The target is a nucleoside deaminase from Flavobacteriaceae, and the binder is a 64-residue minibinder.

Target sequence: MNLKNIYRHEKYMELAIEKAKNGRDSESGGAFGAVIVHNDEIIVEVYNQVAGKNDPTQHAELLAIQEACKKIGKNKLKECILYTSCEPCMMCLGACYWAKFKAIYYGASAEDAKENGYVYSNSYFDMNSDLRRGEFHLIQLMRNEALEVWK

Starting binder sequence: QLKFKSEEEILDYADKRLDYFEENSDDPKYRNADWKMTQAVIDYYEDKDFDKAEKAINEVMKLV

Modelled complex:
């Protein structure tokens, strides 16, 4: 990795964090954002819409995957990178499994989310975190900036 | 055990290893090393903890 590549990932993570702030400040949203990029082009920018869509599954990552499929088709997702303000929960990791993203960057960890009142399932935390993160090659980036969303 | 004298030396080493891991990433061993080294470099950029970065790089090199 070189310095130029890290700045590109930081640019897209900043956008995911900004979407999380938009969701936090919206009556229809939640404090979680996601961005999907294909060949250095932004395909999707979304925030959690559980409240706005009255659907507990409308997490930022799942919504982003669904919208990306509409725009570029499901077969292109394996060429995409996901940037998410918070480590995907059990449901969203399952969606990521089928999406086959080239890489996944997250800001706040699941442990950070728990400390801020967003508690994932017991089964999620019972899994070995290195094995779980290793399967998806989850990379944490800009944790402190992501945490500012919940302050 | 690797020992680095400066930020420049540690980042140059990591960058060369990352190029190699990426070139050989069809092998799960090198794909996993790439993942862990990438995280080590990002962590260093964020916290500037030289000793932690040196330890992390040494742990990655044990995997390959």

The target site combines the N-terminal residues Met1 to Ile6, a helix spanning Asp130 to Glu135, and the loop and strand from His137 to Met142. The binder meets it mainly through its second helix. Nothing here is measured in a laboratory: all structures and effects come from computation. Each candidate is compared with the parent sequence, the best design up to that point.

Are Trp35Asp, Gln39Leu and Ile42Trp together deleterious to binding?

Prediction: Yes, severely. In the parent sequence, Trp35 lies against target Arg133, Gly134, His137 and Ile139, Gln39 hydrogen-bonds to the backbone of target Gln140, and Ile42 touches target Leu141. The candidate has no reliable binding mode, so the damage cannot be traced to one change.

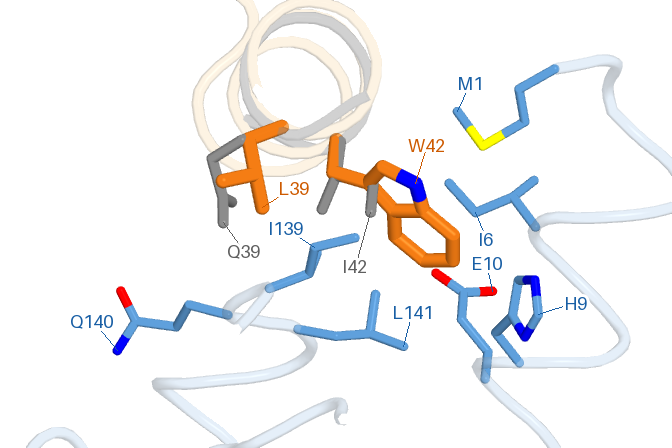
Ile42Trp and Gln39Leu overlaid on the parent pose near target Ile139, Gln140 and Leu141, with old side chains gray, new ones orange and target residues blue. In every panel, a dashed line is a polar contact in that particular model; the text goes by what most predictions agree on, which may be fewer bonds.

How does Asn32Ile alter the interaction with the target?

Prediction: It is essentially unaltered. Asn32's hydrogen bond to target His137 disappears, and isoleucine only grazes target Asp130 and Leu131. Binder Lys36 gains a salt bridge to Asp130, so losses and gains may cancel. The change is not kept.

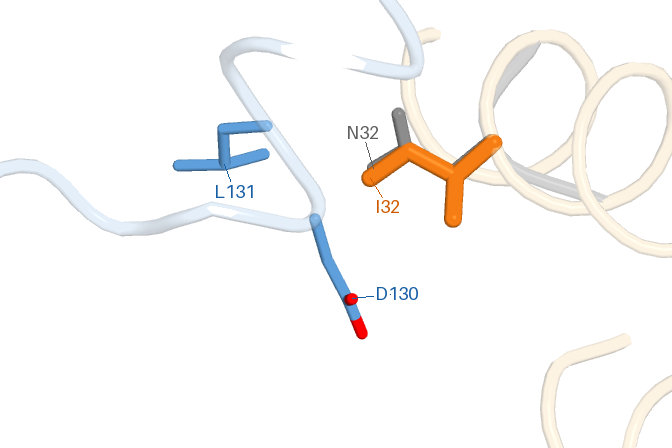
Asn32Ile beside target Asp130 and Leu131, with the old binder overlaid on the new pose.

What happens to binding if we introduce Asp15Glu?

Prediction: Binding stays put. On the first helix, Asp15 hardly reaches target Met1 and Asn2. The longer glutamate rests on target Leu3, but binder Ile42 loses contact with target Leu141. The parent sequence stands.

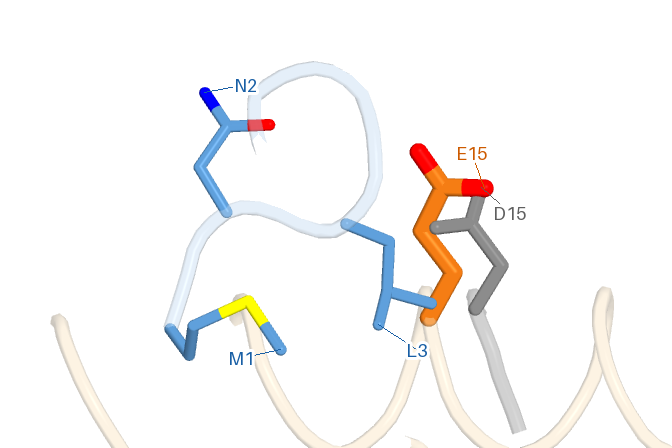
Asp15Glu near target Met1, Asn2 and Leu3.

Are Pro28Met, Asn32Ile and Trp35Val together deleterious to binding?

Prediction: No; they are highly advantageous, and this candidate becomes the parent sequence. Pro28 had no stable contact, whereas methionine reaches target Leu131 and Glu135. Ile32 now settles against target Asp130 and Leu131. Val35 keeps tryptophan's four packing partners, though not its hydrogen bond to the backbone of target Leu138. Binder Arg31 moves from target His137 to Glu135.

A smaller residue at 35 may let the nonpolar side chains at 28 and 32 seat against the target helix. Asn32Ile alone was neutral, however, and neither of the other changes is isolated, so the credit belongs to the group.

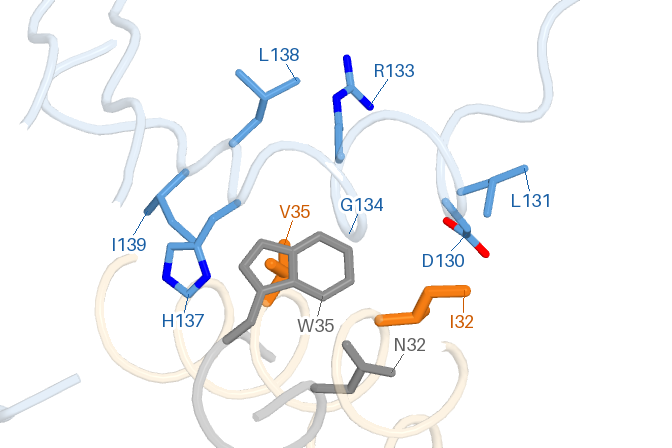
Trp35Val and Asn32Ile beside target Asp130, Leu131, Arg133, Gly134, His137 and Ile139.

How does Ile42Val alter the interaction?

Prediction: It makes little difference. Isoleucine and valine both lean on target Ile6, suggesting that the extra carbon is dispensable. Ile42 stays.

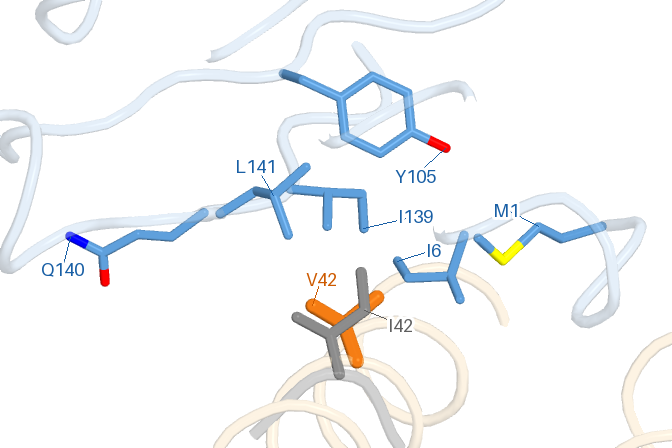
Ile42Val near target Ile6, Ile139 and Leu141.

What happens to binding with Val35Asp?

Prediction: Binding decreases sharply, and Val35 stays. Aspartate still touches target Arg133 and His137, even hydrogen-bonding to the histidine, but gives up Gly134 and Ile139. This patch accepts both tryptophan and valine, so it probably needs nonpolar cover. One hydrogen bond may not repay the cost of stripping water from a carboxylate.

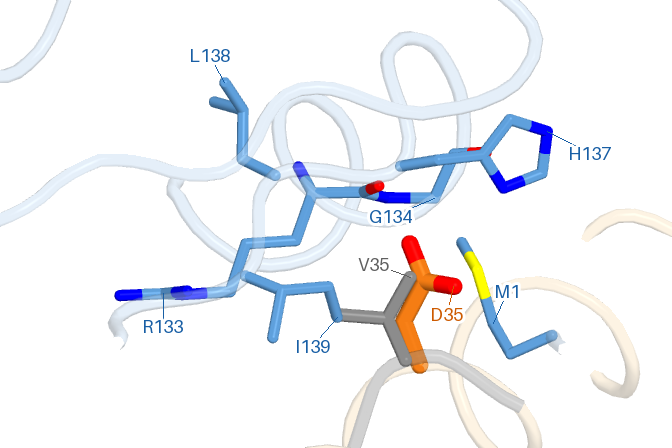
Val35Asp among target Arg133, Gly134, His137 and Ile139.

Is Gln39Asn deleterious to binding?

Prediction: Yes, deleterious. Asparagine preserves the hydrogen bond to the backbone of target Gln140 but no longer packs against that residue, and binder Val35 loses target Gly134. The shorter amide may hold the helix in a poorer position. Gln39 is retained.

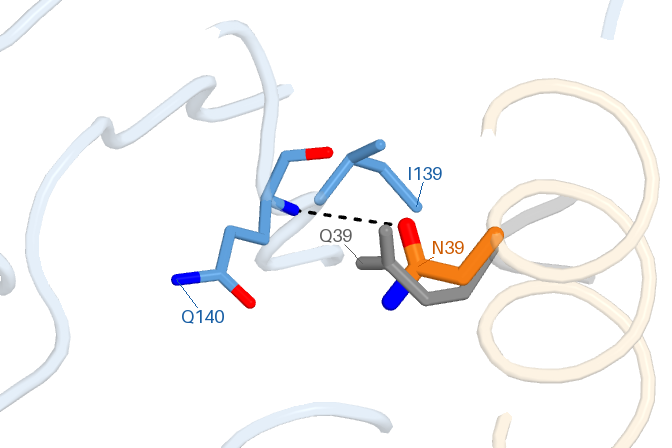
Gln39Asn beside target Ile139 and Gln140.

How does Glu22Asp alter the interaction?

Prediction: It leaves the interaction about the same. Glu22 hydrogen-bonds to the backbone of target Met1, while aspartate makes no lasting contact. Binder Asp15 picks up a bond to that backbone, possibly compensating. The change is dropped.

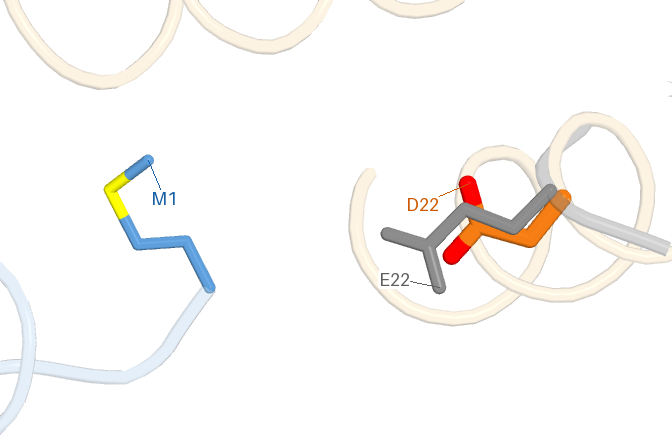
Glu22Asp near target Met1.

What happens to binding with Glu22Gln?

Prediction: Binding holds steady. The bond to target Met1 is lost again, this time without a replacement, which suggests that it contributes little. The parent sequence is unchanged.

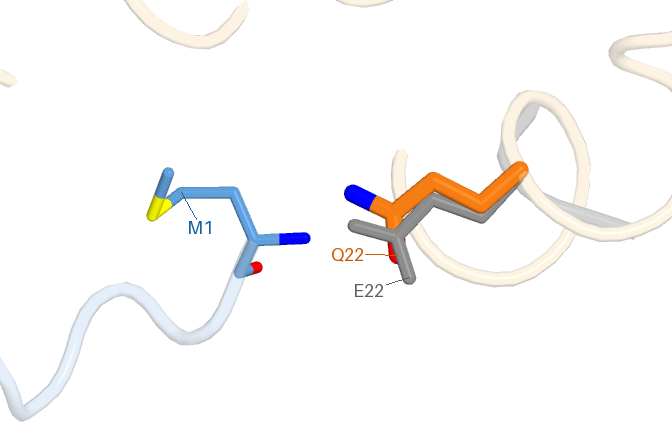
Glu22Gln near target Met1.

Is Arg31Ser deleterious to binding?

Prediction: No, it is neutral. Arginine lies against target Glu135 and hydrogen-bonds to its backbone, while serine bonds to the backbone of Gly134. Binder Val35 loses some packing, but a small polar residue appears sufficient at 31. Arg31 remains.

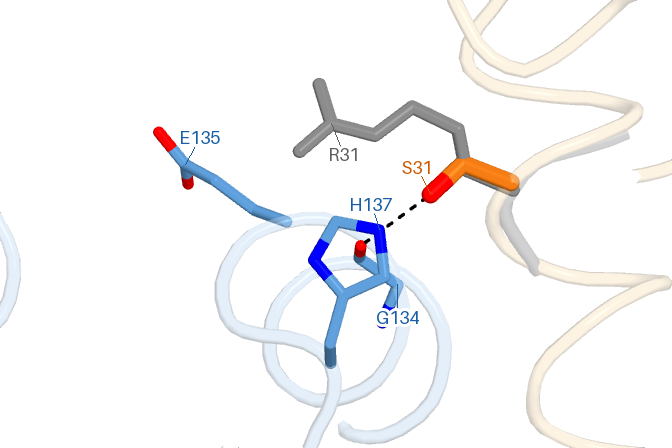
Arg31Ser near target Gly134, Glu135 and His137.

How does Ile42Met alter the interaction?

Prediction: There is no appreciable effect. Methionine keeps the contact with target Ile6 and extends to Tyr105. This position seems to accept nonpolar side chains of several lengths without rewarding extra reach. Ile42 stays.

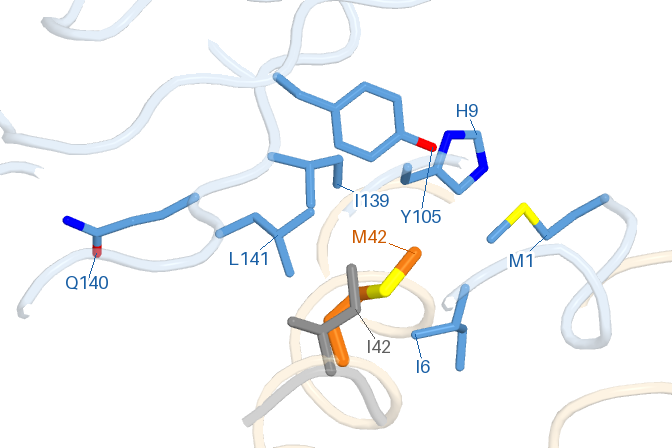
Ile42Met near target Ile6 and Tyr105.

What happens to binding with Ile32Val?

Prediction: Binding barely moves. Valine covers target Asp130 and Leu131 as isoleucine does, so either branched side chain appears adequate. Ile32 stays.

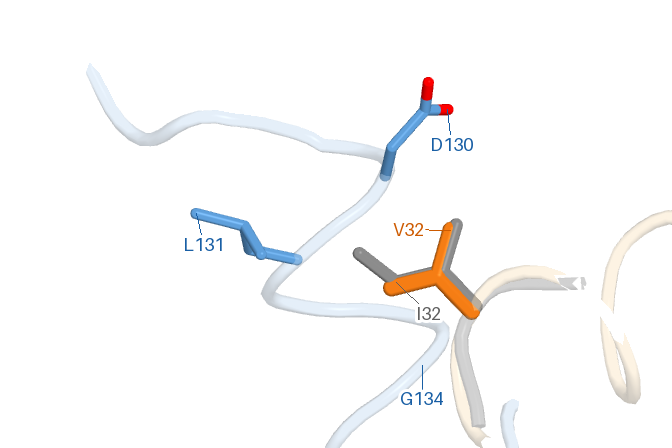
Ile32Val beside target Asp130, Leu131 and Gly134.

Is Gln39Tyr deleterious to binding?

Prediction: Yes, and Gln39 is kept. Tyrosine preserves the interactions with target Gln140, adds a hydrogen bond to the backbone of Leu138 and lies against Ile139, so its own contacts do not explain the decline. Elsewhere, binder Val35 loses target Gly134, as it did with Gln39Asn. Glutamine may simply suit the spacing better than a shorter or bulkier residue.

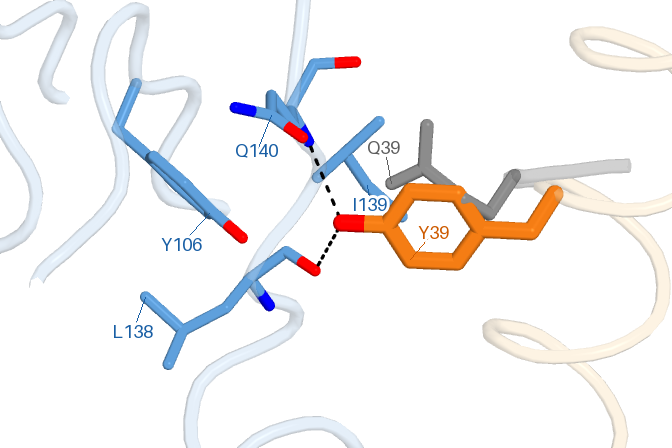
Gln39Tyr beside target Leu138, Ile139 and Gln140.

How do Ile32Asn, Ile42Lys and Glu46Met together alter the interaction?

Prediction: The interaction is diminished, and the candidate is set aside. Asn32 leaves target Asp130 and Leu131, only brushing Gly134. Lys42 trades target Ile6 for Leu141. Met46 removes a like-charge pairing with target Glu10, but also a hydrogen bond to the backbone of Met142. The binder shifts, and its Met28 loses target Leu131. Making two nonpolar positions polar is a plausible cause, though no change is isolated.

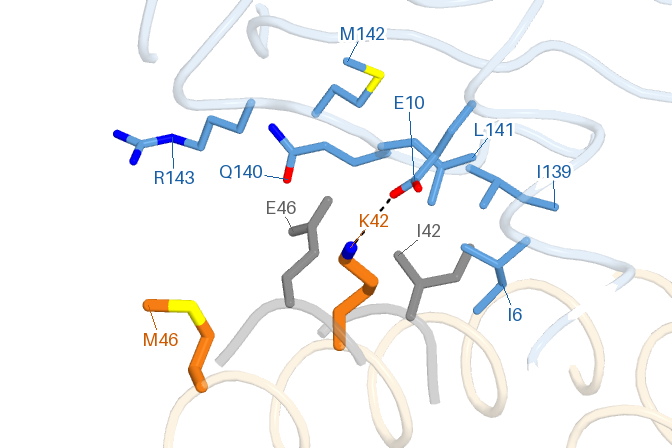
Ile42Lys and Glu46Met near target Ile6, Glu10, Leu141 and Met142.

What happens to binding with Asp34Glu?

Prediction: Binding stays level. Both acids only skim target His137, so added length brings no new partner. Asp34 remains.

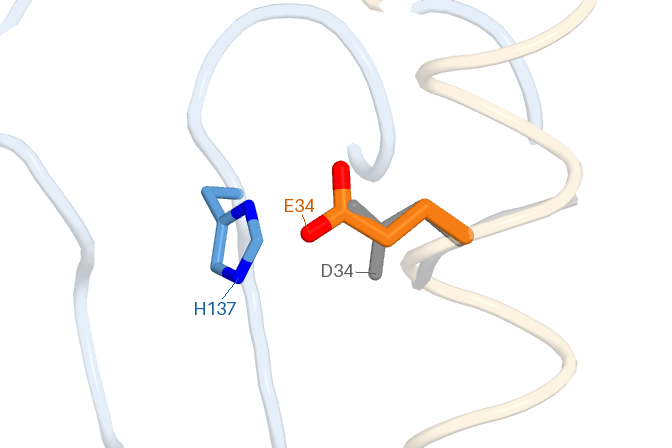
Asp34Glu near target His137.

Is Leu18Glu deleterious to binding?

Prediction: No; it is advantageous, and this candidate becomes the parent sequence. Leucine rested on target Leu3, whereas glutamate hydrogen-bonds to the backbone of target Met1. Binder Val41 moves from Leu3 to Met1, and binder Tyr45 takes up Leu3. Binder Glu22 and Glu46 lose their backbone bonds. The gain may come from a better-seated target N-terminus, with a polar partner for its backbone and nonpolar cover for its side chains.

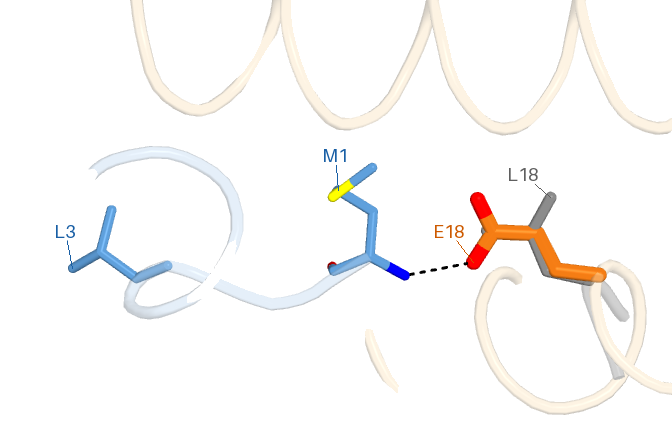
Leu18Glu near target Met1 and Leu3.

How do Met28Thr, Thr38Leu and Gln39Leu together alter the interaction?

Prediction: The interaction is greatly diminished, so none is kept. Thr28 loses target Glu135 and scarcely reaches Leu131. Leu38 touches target Met1 and Ile139 as threonine did. Leu39 cannot hydrogen-bond through its side chain and nearly leaves target Gln140. The losses at 28 and 39 are the likelier causes, but their shares are unknown.

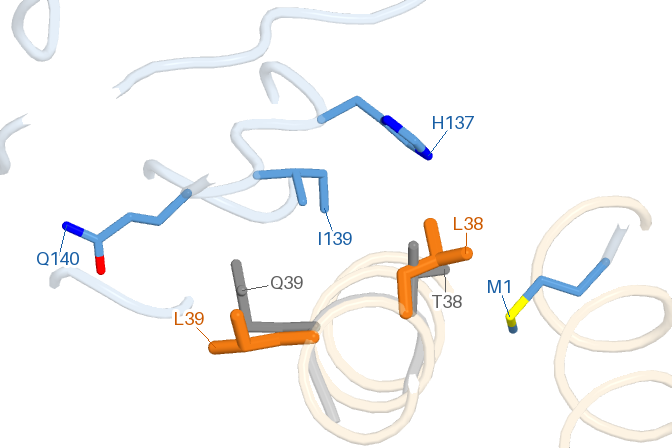
Thr38Leu and Gln39Leu near target Met1, Ile139 and Gln140.

What happens to binding with Asp15Glu, Glu18Leu and Met28Ala together?

Prediction: Binding decreases steeply, and the parent sequence stands. Glu15 exchanges a faint contact with target Met1 for one with Leu3. Leu18 returns to Leu3 and forfeits the Met1 bond, undoing a favorable change. Ala28 loses nearly all of methionine's contact with target Leu131 and Glu135. As with Met28Thr, binder Arg31 loses its bond to Glu135, hinting that a long residue at 28 steadies this end, though it is never shortened alone.

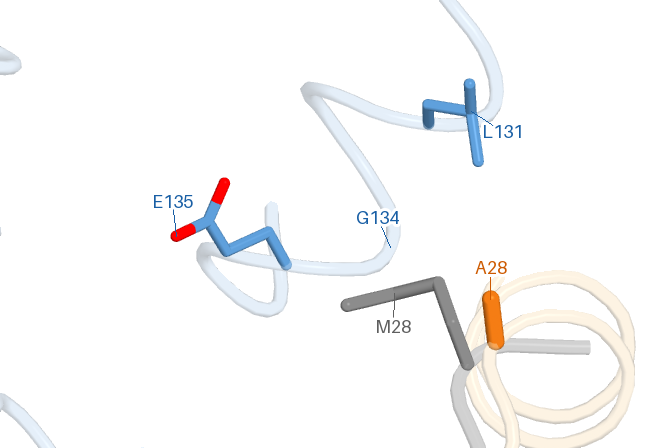
Met28Ala near target Leu131, Gly134 and Glu135.

The best design carries Leu18Glu, Pro28Met, Asn32Ile and Trp35Val. It is predicted to bind far better than the starting design, with a confidently modelled interface.

Final binder sequence: QLKFKSEEEILDYADKREDYFEENSDDMKYRIADVKMTQAVIDYYEDKDFDKAEKAINEVMKLV

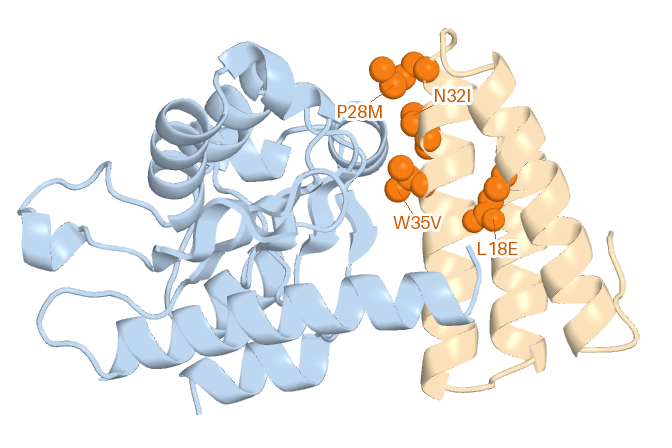
The final complex, with the target pale blue, the binder pale orange and side chains that differ from the start as orange spheres.

The predictions favor a binder whose second helix lays nonpolar side chains along the target helix and the adjoining strand. That means methionine at 28 against target Leu131 and Glu135, isoleucine or valine at 32 against Asp130 and Leu131, and valine at 35 over Gly134 and Ile139. Isoleucine, valine or methionine serves at 42, where it joins binder Tyr45 against target Ile6.

The favored polar residues reach the target's backbone: glutamine at 39 for Gln140, and glutamate at 18 for Met1. Binder Lys36 also pairs with target Asp130, and binder Thr38 and Val41 cover target Met1, though their individual worth is untested. Positions 15, 22, 31 and 34 tolerate the single changes tried.

The predictions argue against aspartate at 35 and against asparagine or tyrosine at 39. With less certainty, because these changes come in groups, they also discourage short residues at 28, leucine at 39 and polar residues at 32 and 42 together. An added contact helps little unless the rest of the interface stays well seated.